Biochemist: The target is an archease domain-containing protein from Methanocorpusculaceae: MVFEELEHTADIRMRISAPDLSSLFSESGFALAKILYGAYPLEPSTDSFPIHAEGKDREELIVNFLSELLFLTETEYLIPQKFTLSVGDSVSGTVEGVLFDREKHAGGTGVKGISYSGLSLTRTKTGYELIIIFDI

The starting design is a 92-residue minibinder: GIIEEFEYAKKEYEEVVEKFEKVINSNDKDELEDILDEAKEMWREVDKLYMVYIEARDKGDDSEIIREFLDELQEMLEELVMMVNRIKERLQ

Folding the sequences together gives this model.
């Protein structure tokens, strides 16, 4: 009998664009949810949770926001459907969605964390662009 | 440096585990809420350190000790999530 684990891990690198910071944070949250769950549920949201993060600059702020969201998904089983965020020196607001139900929802890929490697958040002519790696 | 930061975090984590084991079967709601908050904060501290070591690995510090620390921190993160979930079940 032979089992052999093939060596690889492919981290997921994404480019996310939005017209403002609030939308950029929301879209990055949807990107994380897409990785975690593979698809977005169509039913109406049933639950709402507060979310808050701080950071010394915008790069730290987005990473801490995504870490809080990851933690929320792991402890409340939330599949995010809507973000209402105020982004400034900190990010605060709510995330609405449905709770993961194994009989209704497919799983996706586990995320171990958010990488600072190659992280960039830049202003563009039409808004903002984020390049970010999810460690799986 | 990196060894001292890891050992400090591990010691703090072990103190949280010890308190959790002492409190998890308590009927005292305040004690359960206190350890819930402590487990959540410990998760955030471990997560920050995990991200530091991921960045070091990605910049080329792919030493055996960095790999070992990443594995241990990941185990701590998973255990802290399980603790949070067990405490929440007790508080229901």
């Amino acid at each position: 009998m032979v089992f052999e684990e093939l060596e690889h891990t492919a981290d997921i690198r994404m480019r996310i664009s939005a017209p403002d910071l609030s939308s950029l944070f929301s879209e990055s949250g949807f990107a994380l949810a897409k990785i975690l769950y593979g698809a977005y549920p169509l039913e109406p949201s049933t639950d709402s949770f507060p979310i808050h993060a701080e950071g010394k600059d915008r790069e730290e702020l987005i990473v801490n926001f995504l870490s809080e969201l990851l933690f929320l998904t792991e402890t409340e089983y939330l599949i995010p459907q809507k973000f209402t965020l105020s982004v400034g020196d900190s990010v605060s607001g709510t995330v609405e969605g449905v709770l993961f139900d194994r009989e209704k929802h497919a799983g996706g890929t586990g995320v171990k964390g958010i990488s600072y490697s190659g992280l960039s958040l830049t202003r563009t002519k039409t808004g903002y662009e984020l390049i970010i790696i999810f460690d799986i | 440096g990196i060894i001292e930061e890891f050992e400090y975090a591990k010691k703090e984590y072990e103190e949280v585990v010890e308190k959790f084991e002492k409190v998890i079967n308590s009927n005292d709601k305040d004690e359960l809420e206190d350890i819930l908050d402590e487990a959540k904060e410990m998760w955030r501290e471990v997560d920050k350190l995990y991200m530091v070591y991921i960045e070091a690995r990605d910049k080329g510090d792919d030493s055996e000790i960095i790999r070992e620390f990443l594995d241990e921190l990941q185990e701590m993160l998973e255990e802290l999530v399980m603790m949070v979930n067990r405490i929440k079940e007790r508080l229901q």

How does it sit?

Structural biologist: Every structure and outcome here is computed, not measured. Along binder helix 2, Lys40 and Trp43 lie against target Phe71, Arg44 and Arg57 form salt bridges with target Glu68 and Asp135, and residues 50 to 58 follow the target's Lys112–Ser117 stretch. On helix 3, residues 81 to 88 meet target Glu74–Tyr77.

Biochemist: Assume p.Arg57Lys and p.Lys88Ala are introduced into the binder. Is binding predicted to drop?

Structural biologist: Yes, sharply. No reliable pose emerges. Disturbing the salt bridges to target Asp135 and Glu76 may be responsible, but the substitutions cannot be separated.

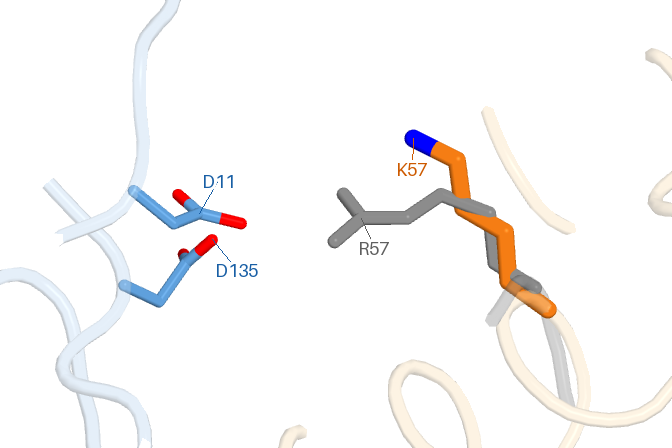
Binder p.Arg57Lys, overlaid on the earlier pose near target Asp11 and Asp135, with the old side chain gray, the new orange and target residues blue. In every panel, a dashed line is a polar contact in that particular model; the text goes by what most predictions agree on, which may be fewer bonds.

Biochemist: Predict the consequence of p.Asp58Phe and p.Asn85His for target engagement.

Structural biologist: Probably much stronger engagement. Phe58 gives up a hydrogen bond to target Ser115 but still touches Ser117. His85 keeps the bond to target Tyr77, adds one to Glu74's backbone and rests against Thr75 and Tyr77. The rings may cover this surface better. This mutant becomes the parent sequence.

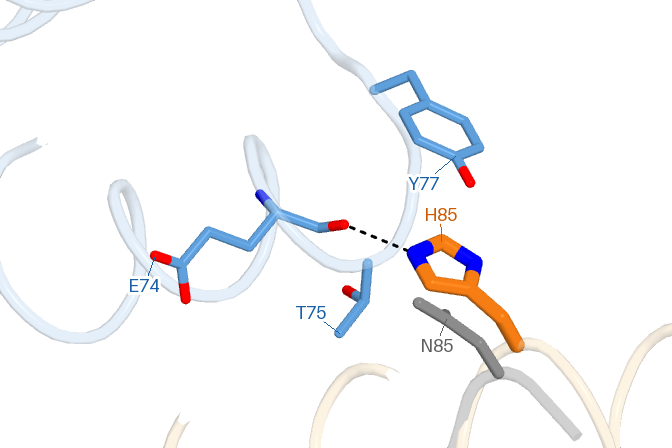
Binder p.Asn85His beside target Glu74, Thr75 and Tyr77.

Biochemist: With p.Arg44Lys and p.Tyr50Met, what would you anticipate?

Structural biologist: A steep predicted decline, with no dependable pose. Methionine lacks the ring and hydroxyl of Tyr50, which contacts target Lys112 and hydrogen-bonds to Asp135, and lysine may pair less well with target Glu68.

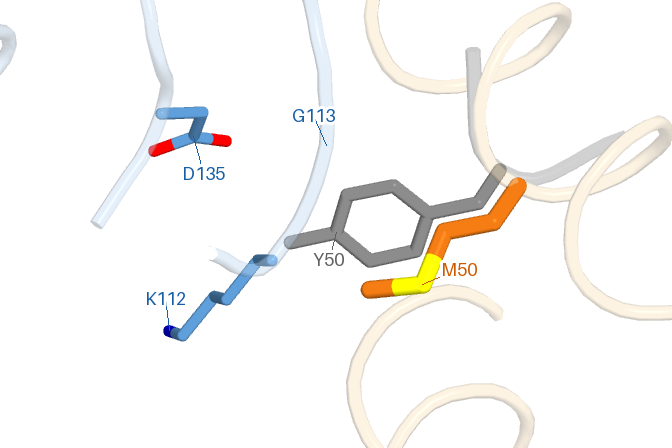
Binder p.Tyr50Met beside target Lys112, Gly113 and Asp135.

Biochemist: Is p.Arg44Lys with p.Leu77Pro a favourable change?

Structural biologist: No, it is predicted to be very unfavourable, and the placement is uncertain. Leu77 only grazes target Lys112, but proline could disrupt helix 3. Lys44, shared with the previous mutant, is also suspect.

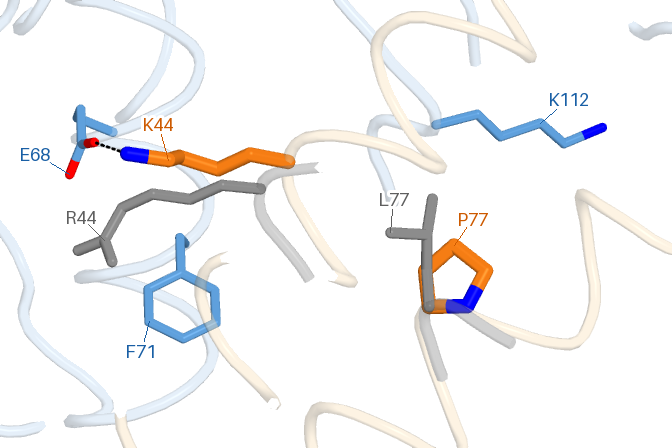
Binder p.Arg44Lys and p.Leu77Pro with target Glu68, Phe71 and Lys112.

Biochemist: Do p.Glu55Asp and p.Leu77Gly render the binder less effective?

Structural biologist: No, about equally effective in the prediction, so the parent sequence stays. Glu55 contacts target Tyr116 and bonds to Ser117's backbone, whereas the shorter Asp55 hardly reaches either. Gly77 makes no lasting contact. A new contact from binder Arg67 to target Glu7 might compensate.

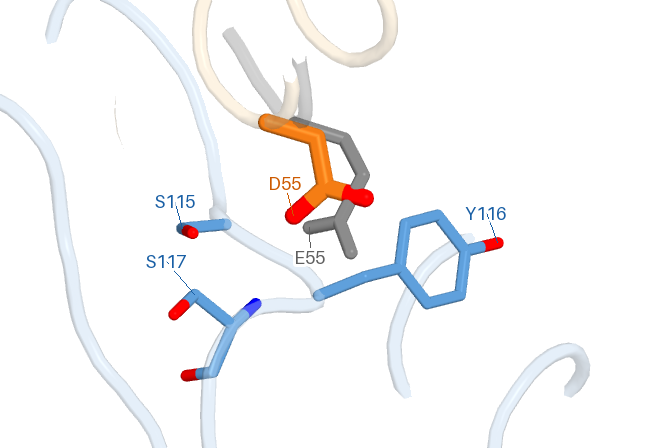
Binder p.Glu55Asp beside target Ser115, Tyr116 and Ser117.

Biochemist: What happens when the binder carries p.Arg44His and p.Lys88Gln?

Structural biologist: Binding probably deteriorates. The salt bridges to target Glu68 and Glu76 become hydrogen bonds, and the bond to Thr75's backbone disappears, although His44 gains target Phe71. Removing both positive charges may be too costly against this acidic helix.

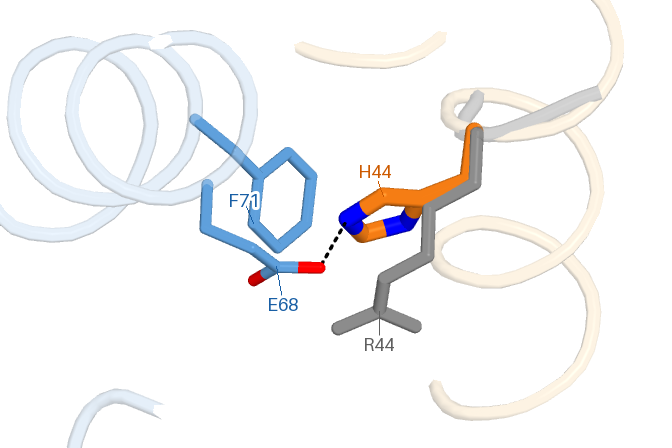
Binder p.Arg44His beside target Glu68 and Phe71.

Biochemist: Assume p.Arg57Glu and p.Lys88Arg go in. Is binding predicted to drop?

Structural biologist: Yes, greatly. Arg88 preserves the links to target Thr75 and Glu76, so suspicion falls on Glu57, which reverses the charge and loses the bridge to target Asp135.

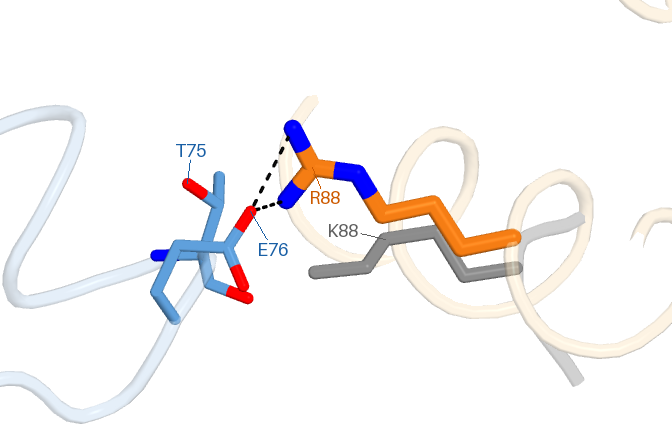
Binder p.Lys88Arg beside target Thr75 and Glu76.

Biochemist: Predict the consequence of p.Val81Arg and p.His85Ser.

Structural biologist: Probably far weaker engagement, without a trustworthy pose. Arginine may crowd valine's spot against target Glu74, and serine is perhaps too small to span target Glu74, Thr75 and Tyr77 as histidine does.

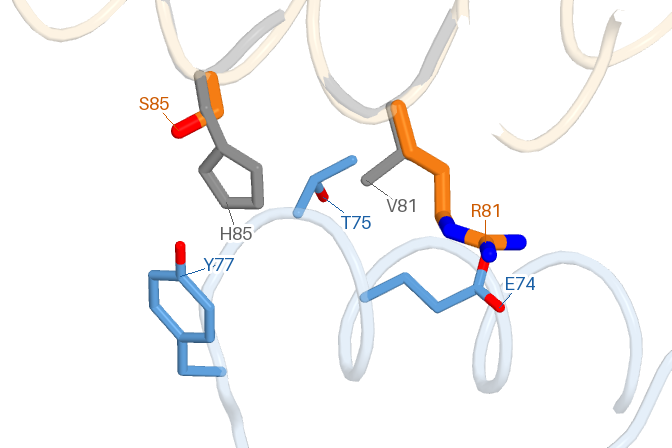
Binder p.Val81Arg and p.His85Ser, overlaid on the earlier pose near target Glu74, Thr75 and Tyr77.

Biochemist: What would you anticipate from p.Asp47His and p.Gln74Asn?

Structural biologist: A predicted improvement, and both are carried forward. His47 trades a hydrogen bond with target Ser67 for one with Lys112's backbone and leans on Leu70, as binder Trp43 now does. Asn74 loosens its contact with target Lys112. The added packing may explain the gain.

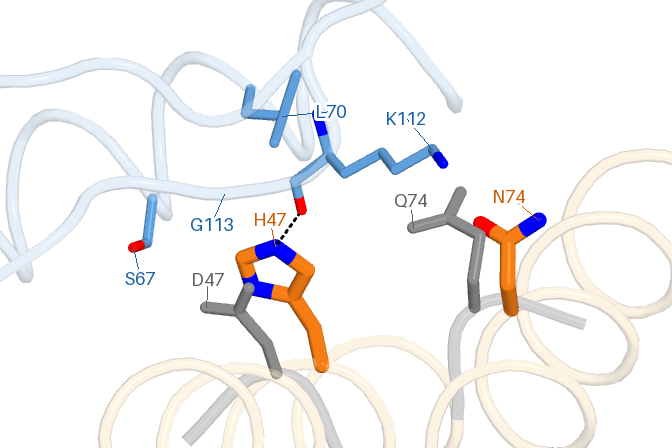
Binder p.Asp47His and p.Gln74Asn with target Ser67, Leu70 and Lys112.

Biochemist: Is p.Arg44Met with p.Glu55Arg favourable?

Structural biologist: No, the prediction is strongly unfavourable. Met44 still touches target Glu68 and Phe71 but cannot form a salt bridge. Arg55 stays against target Tyr116 but loses the hydrogen bonds to that loop. A new bridge from binder Lys40 to target Glu68 apparently cannot compensate.

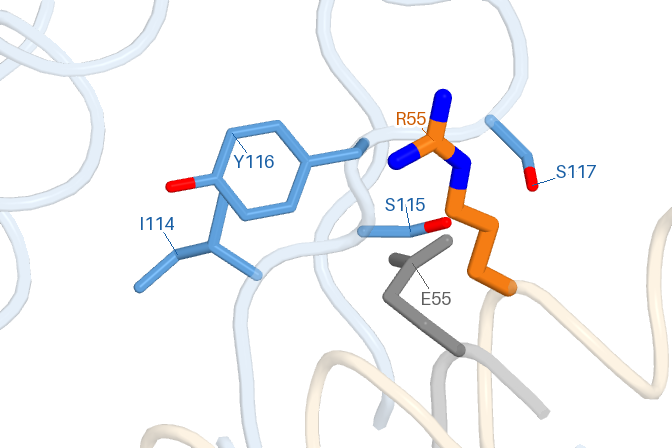
Binder p.Glu55Arg beside target Ile114 through Ser117.

Biochemist: Do p.Met51Ile and p.Glu55Asp make it less effective?

Structural biologist: No, predicted binding is about level, and neither is kept. Residue 51 moves from target Val63 and Gly113 to Tyr116, perhaps making up for Asp55, which loses its hydrogen bonds and merely brushes that ring.

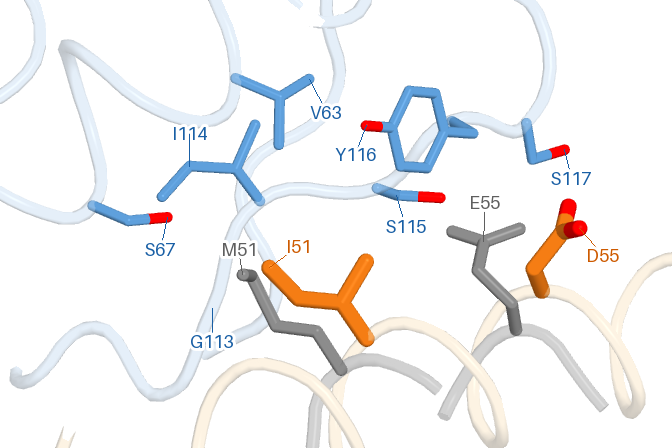
Binder p.Met51Ile and p.Glu55Asp with target Val63, Gly113 and Tyr116.

Biochemist: What happens with p.Arg44His and p.Phe58Leu?

Structural biologist: Binding probably weakens. In the parent sequence, Phe58 now covers target Asp11, Ser115 and Ser117, while leucine reaches only Ser117. His44 replaces the bridge to target Glu68 with a hydrogen bond. Either could contribute.

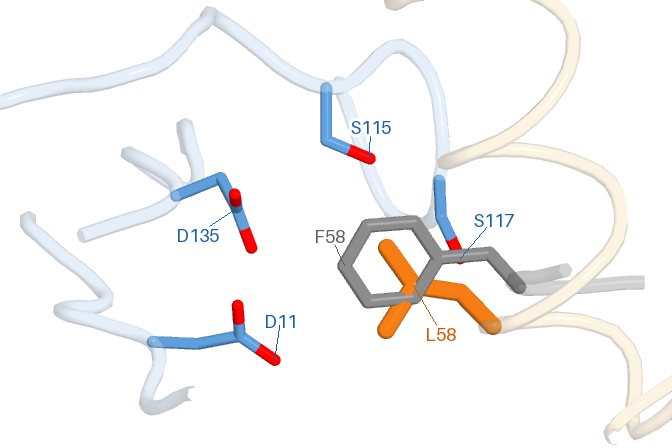
Binder p.Phe58Leu beside target Asp11, Ser115 and Ser117.

Biochemist: Assume p.Arg44Asn and p.Ile54Glu are introduced. Does predicted binding drop?

Structural biologist: Yes, steeply. Asn44 scarcely reaches target Glu68 and leaves Phe71. Glu54 replaces a hydrophobic contact with a negative charge near target Asp11 and Asp135, which probably repel it.

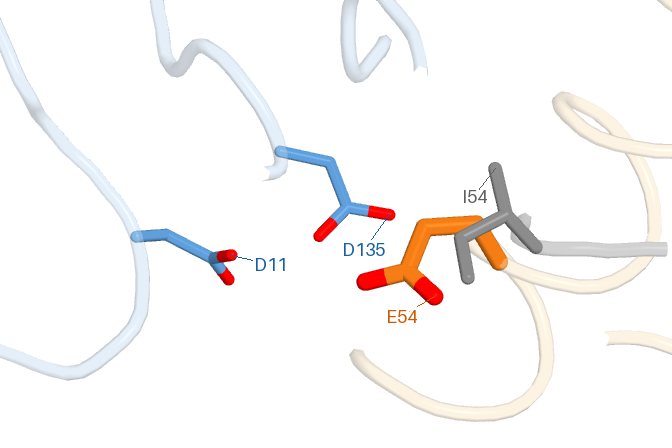
Binder p.Ile54Glu beside target Asp11 and Asp135.

Biochemist: Predict the consequence of p.Asp62Thr and p.Arg67Gly.

Structural biologist: Probably no real change in engagement, and the parent sequence stands. Neither binder position, 62 in a loop or 67 on helix 3, holds the target steadily before or after.

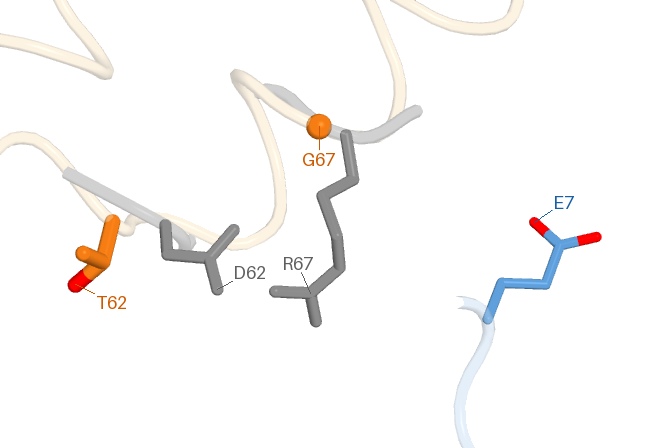
Binder p.Asp62Thr and p.Arg67Gly with target Glu7.

Biochemist: What would you anticipate from p.Gly1Asn and p.Ile54Leu?

Structural biologist: An improvement in predicted binding, so both join the parent sequence. The contacts don't explain it: residue 1 has no steady partner, and residue 54 lies against target Asp135 either way.

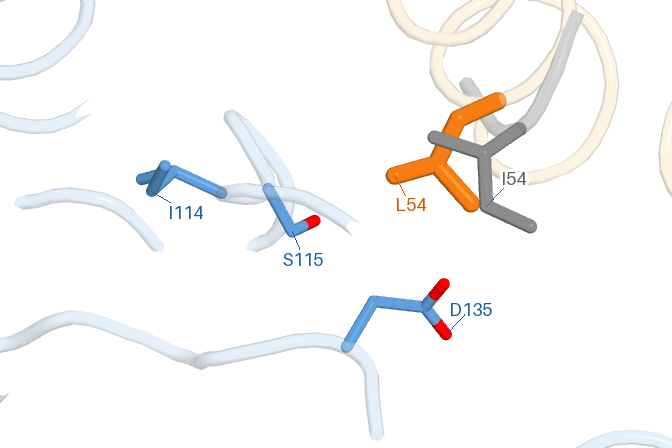
Binder p.Ile54Leu beside target Ile114, Ser115 and Asp135.

Biochemist: Is p.Glu55Asp with p.Glu75Asp favourable?

Structural biologist: No, it is predicted to be unfavourable. Asp55 withdraws from target Tyr116, and contacts elsewhere with target Leu70, Glu74 and Glu76 are lost. Binder residue 75 has no stable contact in either form. Since earlier mutants tolerate Asp55, the cause is unclear.

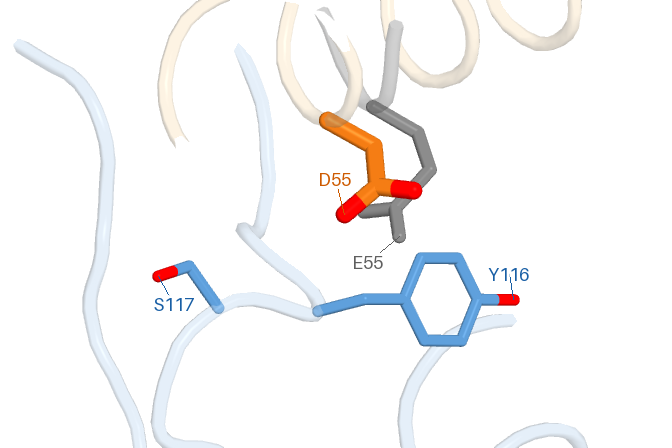
Binder p.Glu55Asp beside target Tyr116 and Ser117.

Biochemist: Do p.Arg44His and p.Met51Ile render the binder less effective?

Structural biologist: No, it is predicted to be more effective, and both are kept. His44 hydrogen-bonds to target Glu68 in place of the salt bridge and retains Phe71. Ile51 shifts from target Gly113 and Ile114 to Tyr116. Binder His47 and His85 gain hydrogen bonds to target Ser67 and Tyr77. Both substitutions appear earlier in mutants that bring no gain, so context seems to matter.

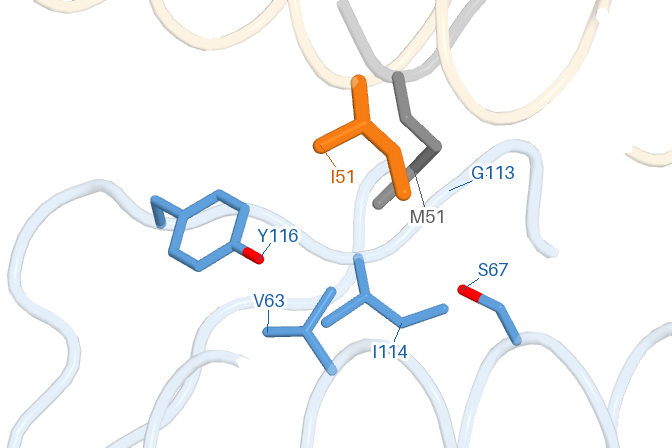
Binder p.Met51Ile with target Gly113, Ile114 and Tyr116.

Biochemist: Which design comes out best overall?

Structural biologist: That one, confidently modelled and predicted to bind far better than the start: NIIEEFEYAKKEYEEVVEKFEKVINSNDKDELEDILDEAKEMWHEVHKLYIVYLEARFKGDDSEIIREFLDELNEMLEELVMMVHRIKERLQ

It carries p.Gly1Asn, p.Arg44His, p.Asp47His, p.Met51Ile, p.Ile54Leu, p.Asp58Phe, p.Gln74Asn and p.Asn85His.

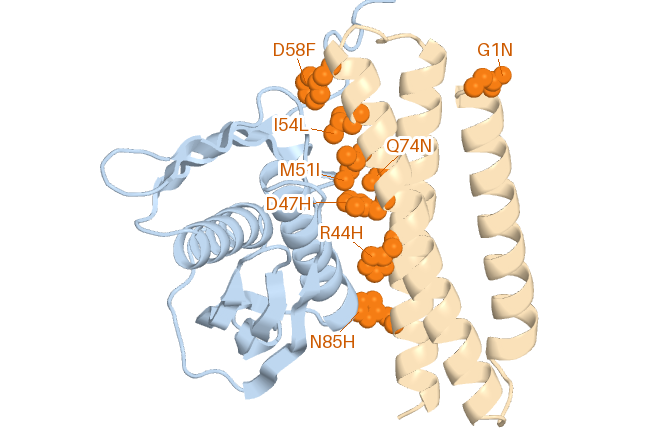
The final complex, with the target pale blue, the binder pale orange and substituted side chains as orange spheres.

Biochemist: So what does this target want from a binder?

Structural biologist: Because the substitutions come in pairs, individual preferences are inferences. On helix 2, the predictions favour aromatic rings: Trp43 against target Phe71, Tyr50 reaching target Lys112 and Asp135, and Phe58 over target Ser115 and Ser117. They favour aliphatic Ile51 and Leu54 against target Tyr116 and Ser115, a hydrogen-bonding histidine at 47, and arginine or, in a suitable context, histidine at 44 to engage target Glu68 and Phe71.

On helix 3, they favour compact valines at 81 and 84 against target Glu74 and Thr75, His85 bonding to target Glu74 and Tyr77, and a positive residue at 88 for target Glu76.

They disfavour acidic side chains at binder positions 54 and 57, near target Asp135, along with lysine, methionine or asparagine at 44 and proline within helix 3.